The site on this SCP2 domain-containing protein posed a mixed chemical problem: acidic and basic side chains lay close together across helices, loops and a strand, with exposed prolines among them. An antibody Fv had to accommodate both charges while covering the nonpolar patches. Nothing here was made or assayed; all structures and outcomes were computed.

Target sequence: MGFFKDCSEIDKYIGGVFRDAGDHPQSGPKFRAANIVMRVVYTNPDCELTVALRDDFRVVCGPSNLTPDVTMTMPADVADQFWRGNYNLTIGLAKGQVKAKGPIGKILRLIPLTKPLFGSYREKIAEKDREQSRGGLTR

Starting Fv: VH: QVQLQESGPGLVKPSETLSLTCTVSGGFIDGRYWSWIRQPPGKGLEWIGYIDYGGDTKYNPSLRSRVTISVDTSKNQFSLKLSSVTAADTAVYYCARFYRYSRGSPQILLIWGQGTMVTVSS VL: DIQMTQSPSSLSASVGDRVTITCQASQDIRNNLNWYQQKPGKAPKLLIYDASGLYTGVPSRFSGSGSGTDFTFTISSLQPEDIATYYCQQDYSTPPTFGLGTKVDIK

The predicted pose of the binder on its target:
Amino acid sequence: MGFFKDCSEIDKYIGGVFRDAGDHPQSGPKFRAANIVMRVVYTNPDCELTVALRDDFRVVCGPSNLTPDVTMTMPADVADQFWRGNYNLTIGLAKGQVKAKGPIGKILRLIPLTKPLFGSYREKIAEKDREQSRGGLTR
Amino acid sequence: QVQLQESGPGLVKPSETLSLTCTVSGGFIDGRYWSWIRQPPGKGLEWIGYIDYGGDTKYNPSLRSRVTISVDTSKNQFSLKLSSVTAADTAVYYCARFYRYSRGSPQILLIWGQGTMVTVSS
Amino acid sequence: DIQMTQSPSSLSASVGDRVTITCQASQDIRNNLNWYQQKPGKAPKLLIYDASGLYTGVPSRFSGSGSGTDFTFTISSLQPEDIATYYCQQDYSTPPTFGLGTKVDIK
Repeated sequence: MGFFKDCSEIDKYIGGVFRDAGDHPQSGPKFRAANIVMRVVYTNPDCELTVALRDDFRVVCGPSNLTPDVTMTMPADVADQFWRGNYNLTIGLAKGQVKAKGPIGKILRLIPLTKPLFGSYREKIAEKDREQSRGGLTR
Repeated sequence: QVQLQESGPGLVKPSETLSLTCTVSGGFIDGRYWSWIRQPPGKGLEWIGYIDYGGDTKYNPSLRSRVTISVDTSKNQFSLKLSSVTAADTAVYYCARFYRYSRGSPQILLIWGQGTMVTVSS
Repeated sequence: DIQMTQSPSSLSASVGDRVTITCQASQDIRNNLNWYQQKPGKAPKLLIYDASGLYTGVPSRFSGSGSGTDFTFTISSLQPEDIATYYCQQDYSTPPTFGLGTKVDIK
């Protein structure tokens, strides 16, 4: 069973850190300057987020009329580990755990820009970590 | 480019409610953090409060009993209501978009509106 | 509330001078301090975040330093367009609070 219960949790935590990225004082301007639309398709559970890395920065959960330039596919647990700072996305792509279509080089250039956001994600997810620990005691 | 524009009455009578709207253009209001700040004439800046895209609010304790901040995503706007105003509420009112680090209540005020002067006078 | 004490309240300097403004917090705020420029009749504009981070598009003559309770803002070579009031702001705790400002003029 995966870490996230459903798409609503993915949107809350993973979507949340993407929304924060758009205005991050160090990385935000560079994310918006990429001028691409990225779709991430998650499995276990099934979910998709569409991120417009543009001046009109936006995150959409579920169906979207935005046409992606890059589409990535990964297990939701991989996304969690990435935003915790515990996952090498380049290695994951090489090993096929993460799949991508389109100009992936544009995404790879953005990876260093995500590092300042790892602390923010860990703090967002901390409440769920505490709930998991309490729930694990009764399983 | 994202731009913020305050609008509302420039004159409000004592004891009435000050009501302002901030219209966002060049971007979307949902997914972001929005704040109101005011500046009395010739004086410093005072934070009023914020609203996040989920509708959660936080207000300055000095104003909390009189402040309501709300968002209307369909109009790409957020608003301020300040009730029971007095002459002390005369100020330039600014809306702003801010960045919040997750721990505590950090606010880096990235983009400010032009400001609108509100005078409280009978 | 955390009180922010700015010094001086005003100053005059010549074009090309180094200008230094200080800000003292009433308690430890780590590096949670931002600096804003407000030109006459205009809204404030972010210059420095997290005590020392230069915001995108801001000229490199502006800088910030410090941590804890004592912070410094510097203009390395004052320009005519730098006439403004400068504010520090803590964002360590709610409510975020501002210094009273330092008015900078050209002689």

H: and L: mark the binder's heavy and light chains, and unprefixed residues belong to the target. Numbering is sequential along each chain, not by an antibody scheme.

Trial 1 combined H:Tyr33→Asn, H:Arg97→Trp and H:Tyr101→Phe, which probably left the Fv binding far less tightly than the reference (the best design so far, initially the starting Fv). H:Arg97 in CDR-H3 had formed a salt bridge with Asp23, whereas both tyrosines only grazed the target. The variant could not be placed reliably. Losing the bridge was a plausible cause, though not an isolated one.

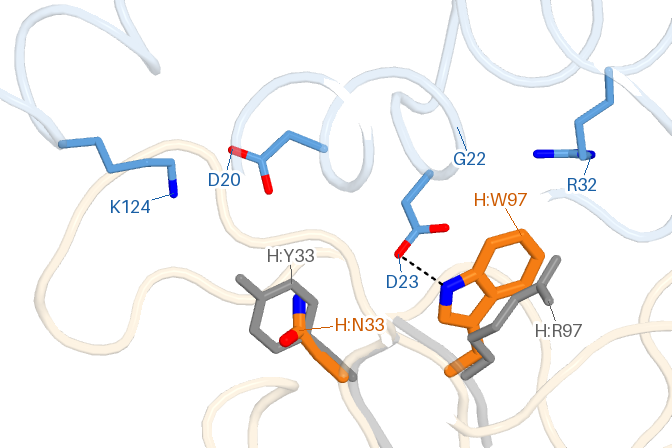
H:Arg97→Trp and H:Tyr33→Asn near Asp20, Asp23 and Lys124, with old side chains gray, new ones orange and target residues blue. Each close-up shows one of several predicted models, with close polar atoms joined by dashes; a bond that most other predictions lack is treated as absent in the text.

Trial 2 made H:Tyr53→Lys, H:Tyr99→Arg and H:Arg103→Lys, lowering predicted affinity far below the reference. H:Tyr53 in CDR-H2 had rested against Arg19. In CDR-H3, H:Tyr99 had covered Asp20, Asp23, His24 and Pro25, and H:Arg103 had paired with Glu123. No dependable pose emerged, suggesting that extra positive charge alone could not replace these fitted contacts.

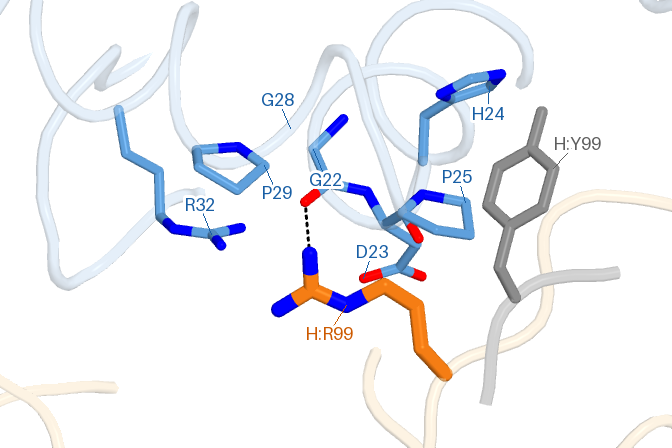
H:Tyr99→Arg beside Asp23, His24 and Pro25.

In trial 3, with H:Ser102→Asp alone, modelled binding went down sharply. This CDR-H3 serine had hydrogen-bonded to the Ser120 backbone and lain against Glu123; aspartate scarcely reached either. The contacts of H:Phe28 with Asp56 and H:Tyr53 with Arg19 also disappeared. Repulsion between the new carboxylate and Glu123 may have shifted the Fv.

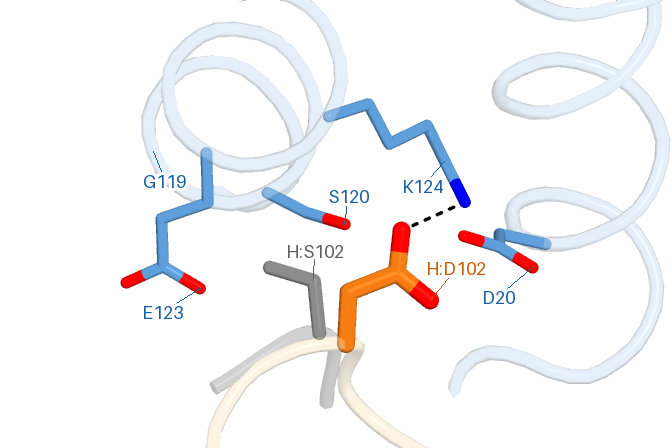
H:Ser102→Asp beside Ser120, Glu123 and Lys124.

According to the prediction, the trial 4 variant, carrying H:Tyr99→Asn, H:Leu110→Thr and L:Tyr55→Arg, bound far worse than the reference. Besides the broad H:Tyr99 contact, the reference had H:Leu110 against Asp23 and L:Tyr55, in CDR-L2, against Pro25. The variant's placement was uncertain. Aromatic faces suit proline rings, so removing both tyrosines plausibly left Pro25 poorly covered.

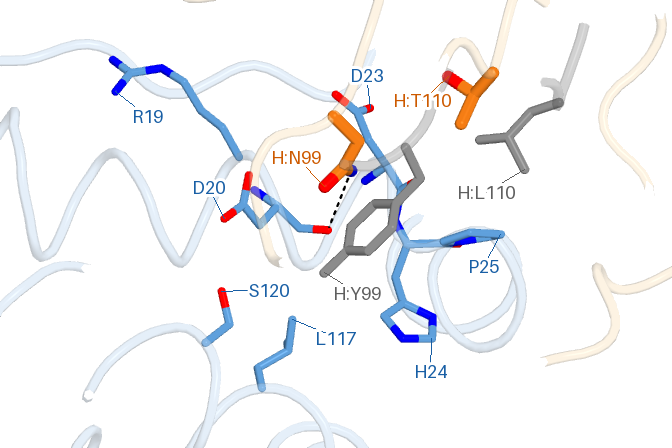
H:Tyr99→Asn and H:Leu110→Thr near Asp20, Asp23 and Pro25.

In trial 5, H:Tyr99→Glu with L:Tyr55→His greatly reduced computed binding. Both tyrosines had touched Pro25, and no reliable complex showed what their successors did. Glutamate would have brought negative charge beside Asp20 and Asp23, a likely penalty, although the histidine's share remained unknown.

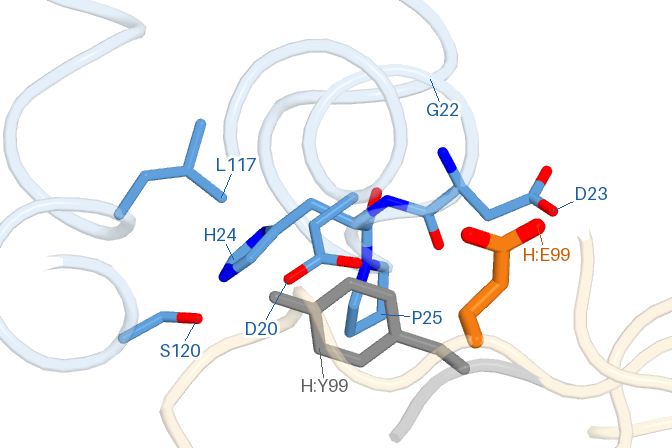
H:Tyr99→Glu laid onto the reference pose, near Asp20, Asp23 and Pro25.

Trial 6, with H:Arg32→Asn, H:Tyr33→Asn and H:Tyr99→Asn, gave an interface likely far worse than the reference's. H:Arg32 in CDR-H1 had formed a salt bridge with Asp23 and a hydrogen bond to the Phe57 backbone. The new contacts were unresolved, but short, neutral asparagines presumably matched neither its reach nor the surface of H:Tyr99.

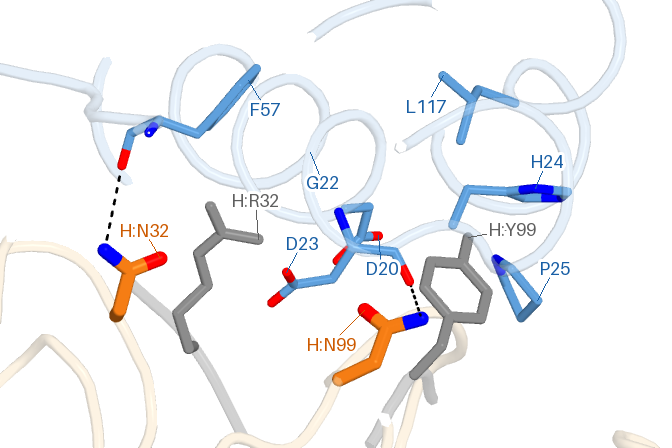
H:Tyr99→Asn and H:Arg32→Asn near Asp23, Pro25 and Phe57.

Trial 7 introduced H:Asp30→Tyr, H:Arg32→Ile and L:Thr56→Val, which probably left the Fv binding much less tightly. The replacements removed the charged partners of Arg58 and Asp23 from CDR-H1 and altered the CDR-L2 residue lying against Pro29. Without a trustworthy pose, the lost salt bridges remained only a possible explanation.

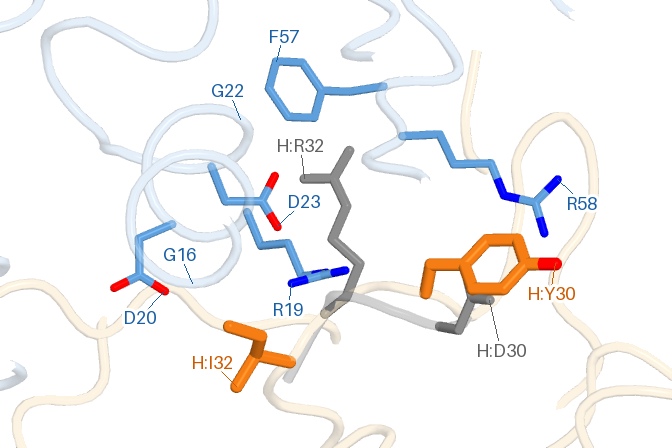
H:Arg32→Ile and H:Asp30→Tyr laid onto the reference pose, near Asp23, Phe57 and Arg58.

Trial 8 paired H:Tyr53→Arg with H:Ser102→Pro, raising predicted affinity above the reference. Arginine kept the contact with Arg19 and added a salt bridge to Asp20, despite approaching the like charge of Lys124. Proline settled against Ser120, giving up serine's hydrogen bond and its Glu123 contact. Either the new bridge or a stiffer CDR-H3 could have helped. Both replacements were carried forward.

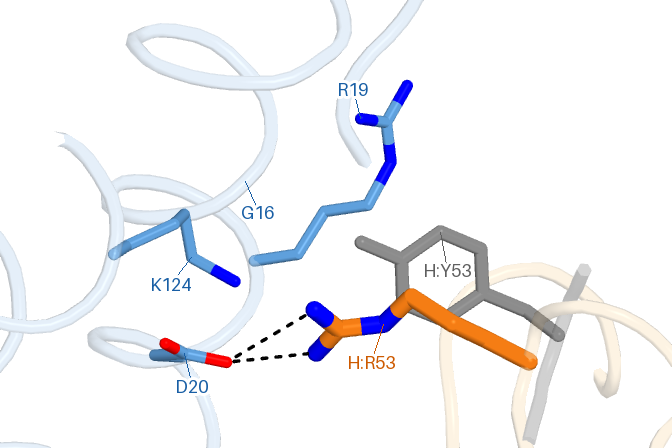
H:Tyr53→Arg among Gly16, Arg19, Asp20 and Lys124.

In trial 9, with H:Phe28→Gln and H:Pro102→Thr, modelled binding went down steeply, and neither was kept. The CDR-H1 phenylalanine had lain against Arg58 and the proline against Ser120; the variant had no well-defined placement. Aromatic rings pair well with arginine, so losing the ring may have mattered, as may loosening CDR-H3.

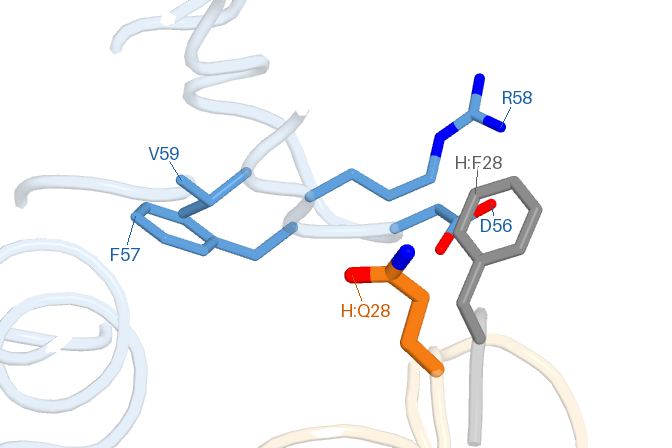
H:Phe28→Gln beside Asp56, Phe57 and Arg58.

The trial 10 variant, with H:Phe28→Asn, H:Arg97→Gln and H:Ile108→Ser, was predicted to bind far worse than the reference and was dropped. The original side chains had met Arg58, Asp23 and Pro25, respectively. Smaller, neutral polar groups plausibly weakened all three patches, though the pose was too uncertain to show it.

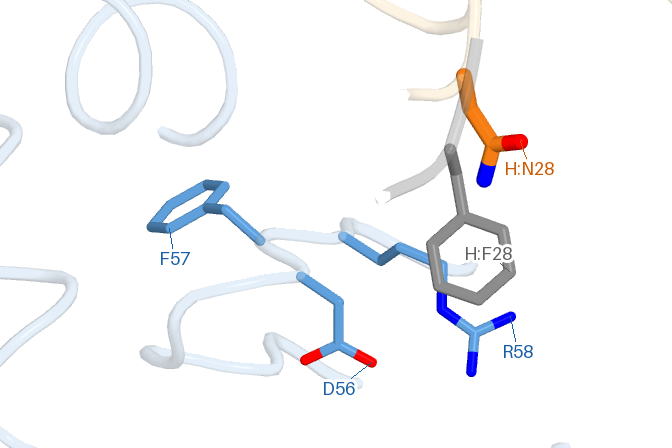
H:Phe28→Asn beside Asp56, Phe57 and Arg58.

In trial 11, H:Arg32→His alone boosted computed binding and entered the reference. A hydrogen bond to Asp23 replaced the salt bridge, the bond to the Phe57 backbone disappeared, and the backbone of H:Val2 gained a hydrogen bond to Asp55. Arginine was therefore dispensable here. With H:Arg97 already pairing with Asp23, a compact polar ring may have let the Fv seat better.

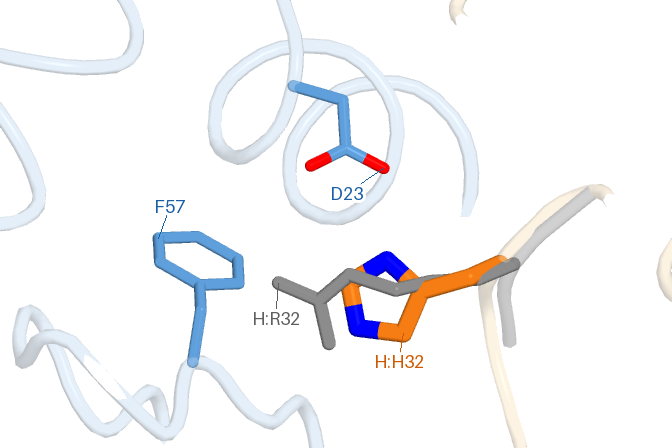
H:Arg32→His with Asp23 and Phe57.

Trial 12, with H:Phe28→Tyr, H:Tyr33→His and H:Gly54→Asp, gave a modelled interface better than the reference's, and all three were carried forward. Tyrosine touched Asp56 and Arg58 as phenylalanine had, while the other two positions made no lasting target contact before or after. Elsewhere, L:Tyr55 gained contact with Pro29. The contacts at the replaced positions did not explain the improvement.

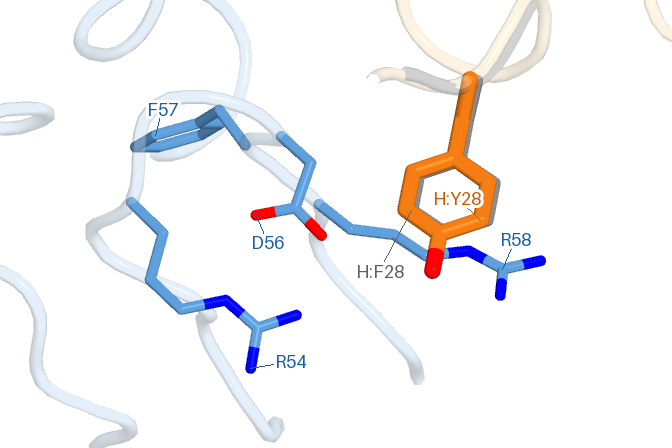
H:Phe28→Tyr near Arg54, Asp56 and Arg58.

Trial 13 made H:Gly31→Tyr and H:Arg97→Lys, which probably left the Fv binding far less tightly; the reference stood. Where glycine had only brushed Arg19, tyrosine lay against Arg58 and Val59 and hydrogen-bonded to the Val59 backbone. Lysine kept the Asp23 salt bridge, and H:His32 gained packing there. However, H:Val2 lost its bond to Asp55, H:Tyr28 left Asp56, and L:Tyr55 left Pro29. The added bulk or the shorter cation may have tilted the Fv, trading established contacts for new ones.

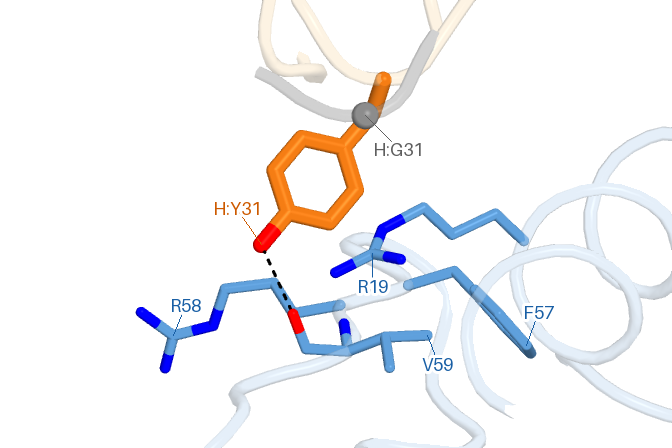
H:Gly31→Tyr near Arg19, Arg58 and Val59.

Trial 14, H:Tyr99→Phe, held predicted affinity at about the reference level. Phenylalanine covered Asp20, Asp23, His24 and Pro25 just as tyrosine had, implying that the ring supplied the useful contact and the hydroxyl added little. The reference retained tyrosine.

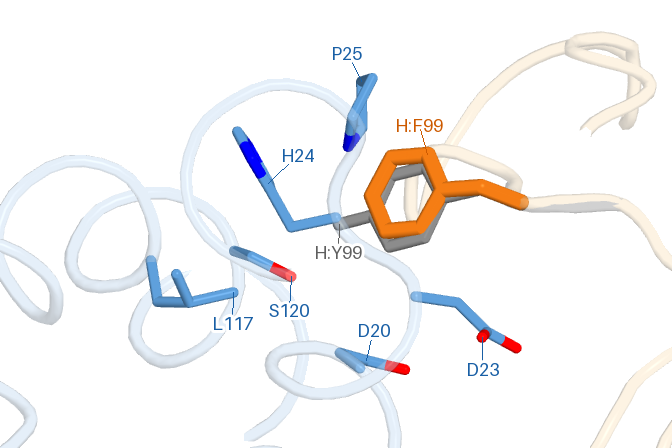
H:Tyr99→Phe beside Asp20, Asp23, His24 and Pro25.

The best design was that of trial 12, carrying H:Phe28→Tyr, H:Arg32→His, H:Tyr33→His, H:Tyr53→Arg, H:Gly54→Asp and H:Ser102→Pro. Its interface was modelled with confidence, and it was predicted to bind far better than the starting Fv.

Final Fv: VH: QVQLQESGPGLVKPSETLSLTCTVSGGYIDGHHWSWIRQPPGKGLEWIGYIDRDGDTKYNPSLRSRVTISVDTSKNQFSLKLSSVTAADTAVYYCARFYRYPRGSPQILLIWGQGTMVTVSS VL: DIQMTQSPSSLSASVGDRVTITCQASQDIRNNLNWYQQKPGKAPKLLIYDASGLYTGVPSRFSGSGSGTDFTFTISSLQPEDIATYYCQQDYSTPPTFGLGTKVDIK

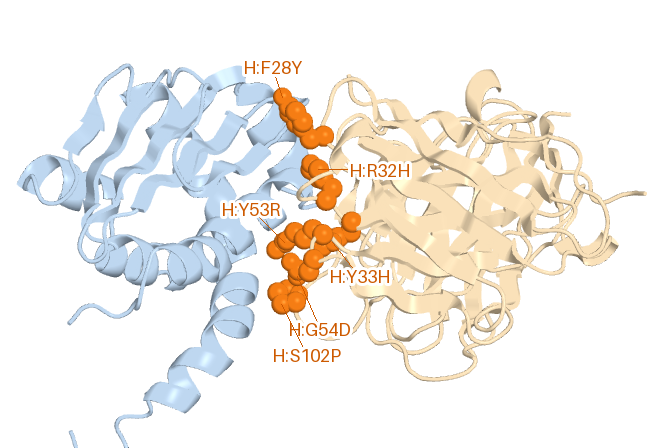
The whole final complex, with the target pale blue, the binder pale orange and side chains differing from the start as orange spheres.

For this target, the predictions favored specific polar partners for the acidic residues: H:Arg97 and the compact H:His32 at Asp23, H:Arg53 at Asp20, and H:Arg103 against Glu123. They favored an aromatic ring at H:99, either tyrosine or phenylalanine, and another at H:28 against Asp56 and Arg58. The preferred design also covered Pro25 and Pro29 with H:Ile108, L:Tyr49, L:Tyr55 and L:Thr56, and placed uncharged H:Pro102 against Ser120. Only H:32, H:99 and H:102 were varied alone, so the other preferences rested on contacts or combined replacements.

The predictions most clearly disfavored aspartate at H:102, beside Glu123. They also went against combinations that swapped the rings at H:28 or H:99 for nonaromatic polar groups, replaced H:Arg97, or added bulk at H:31, even where new local contacts formed.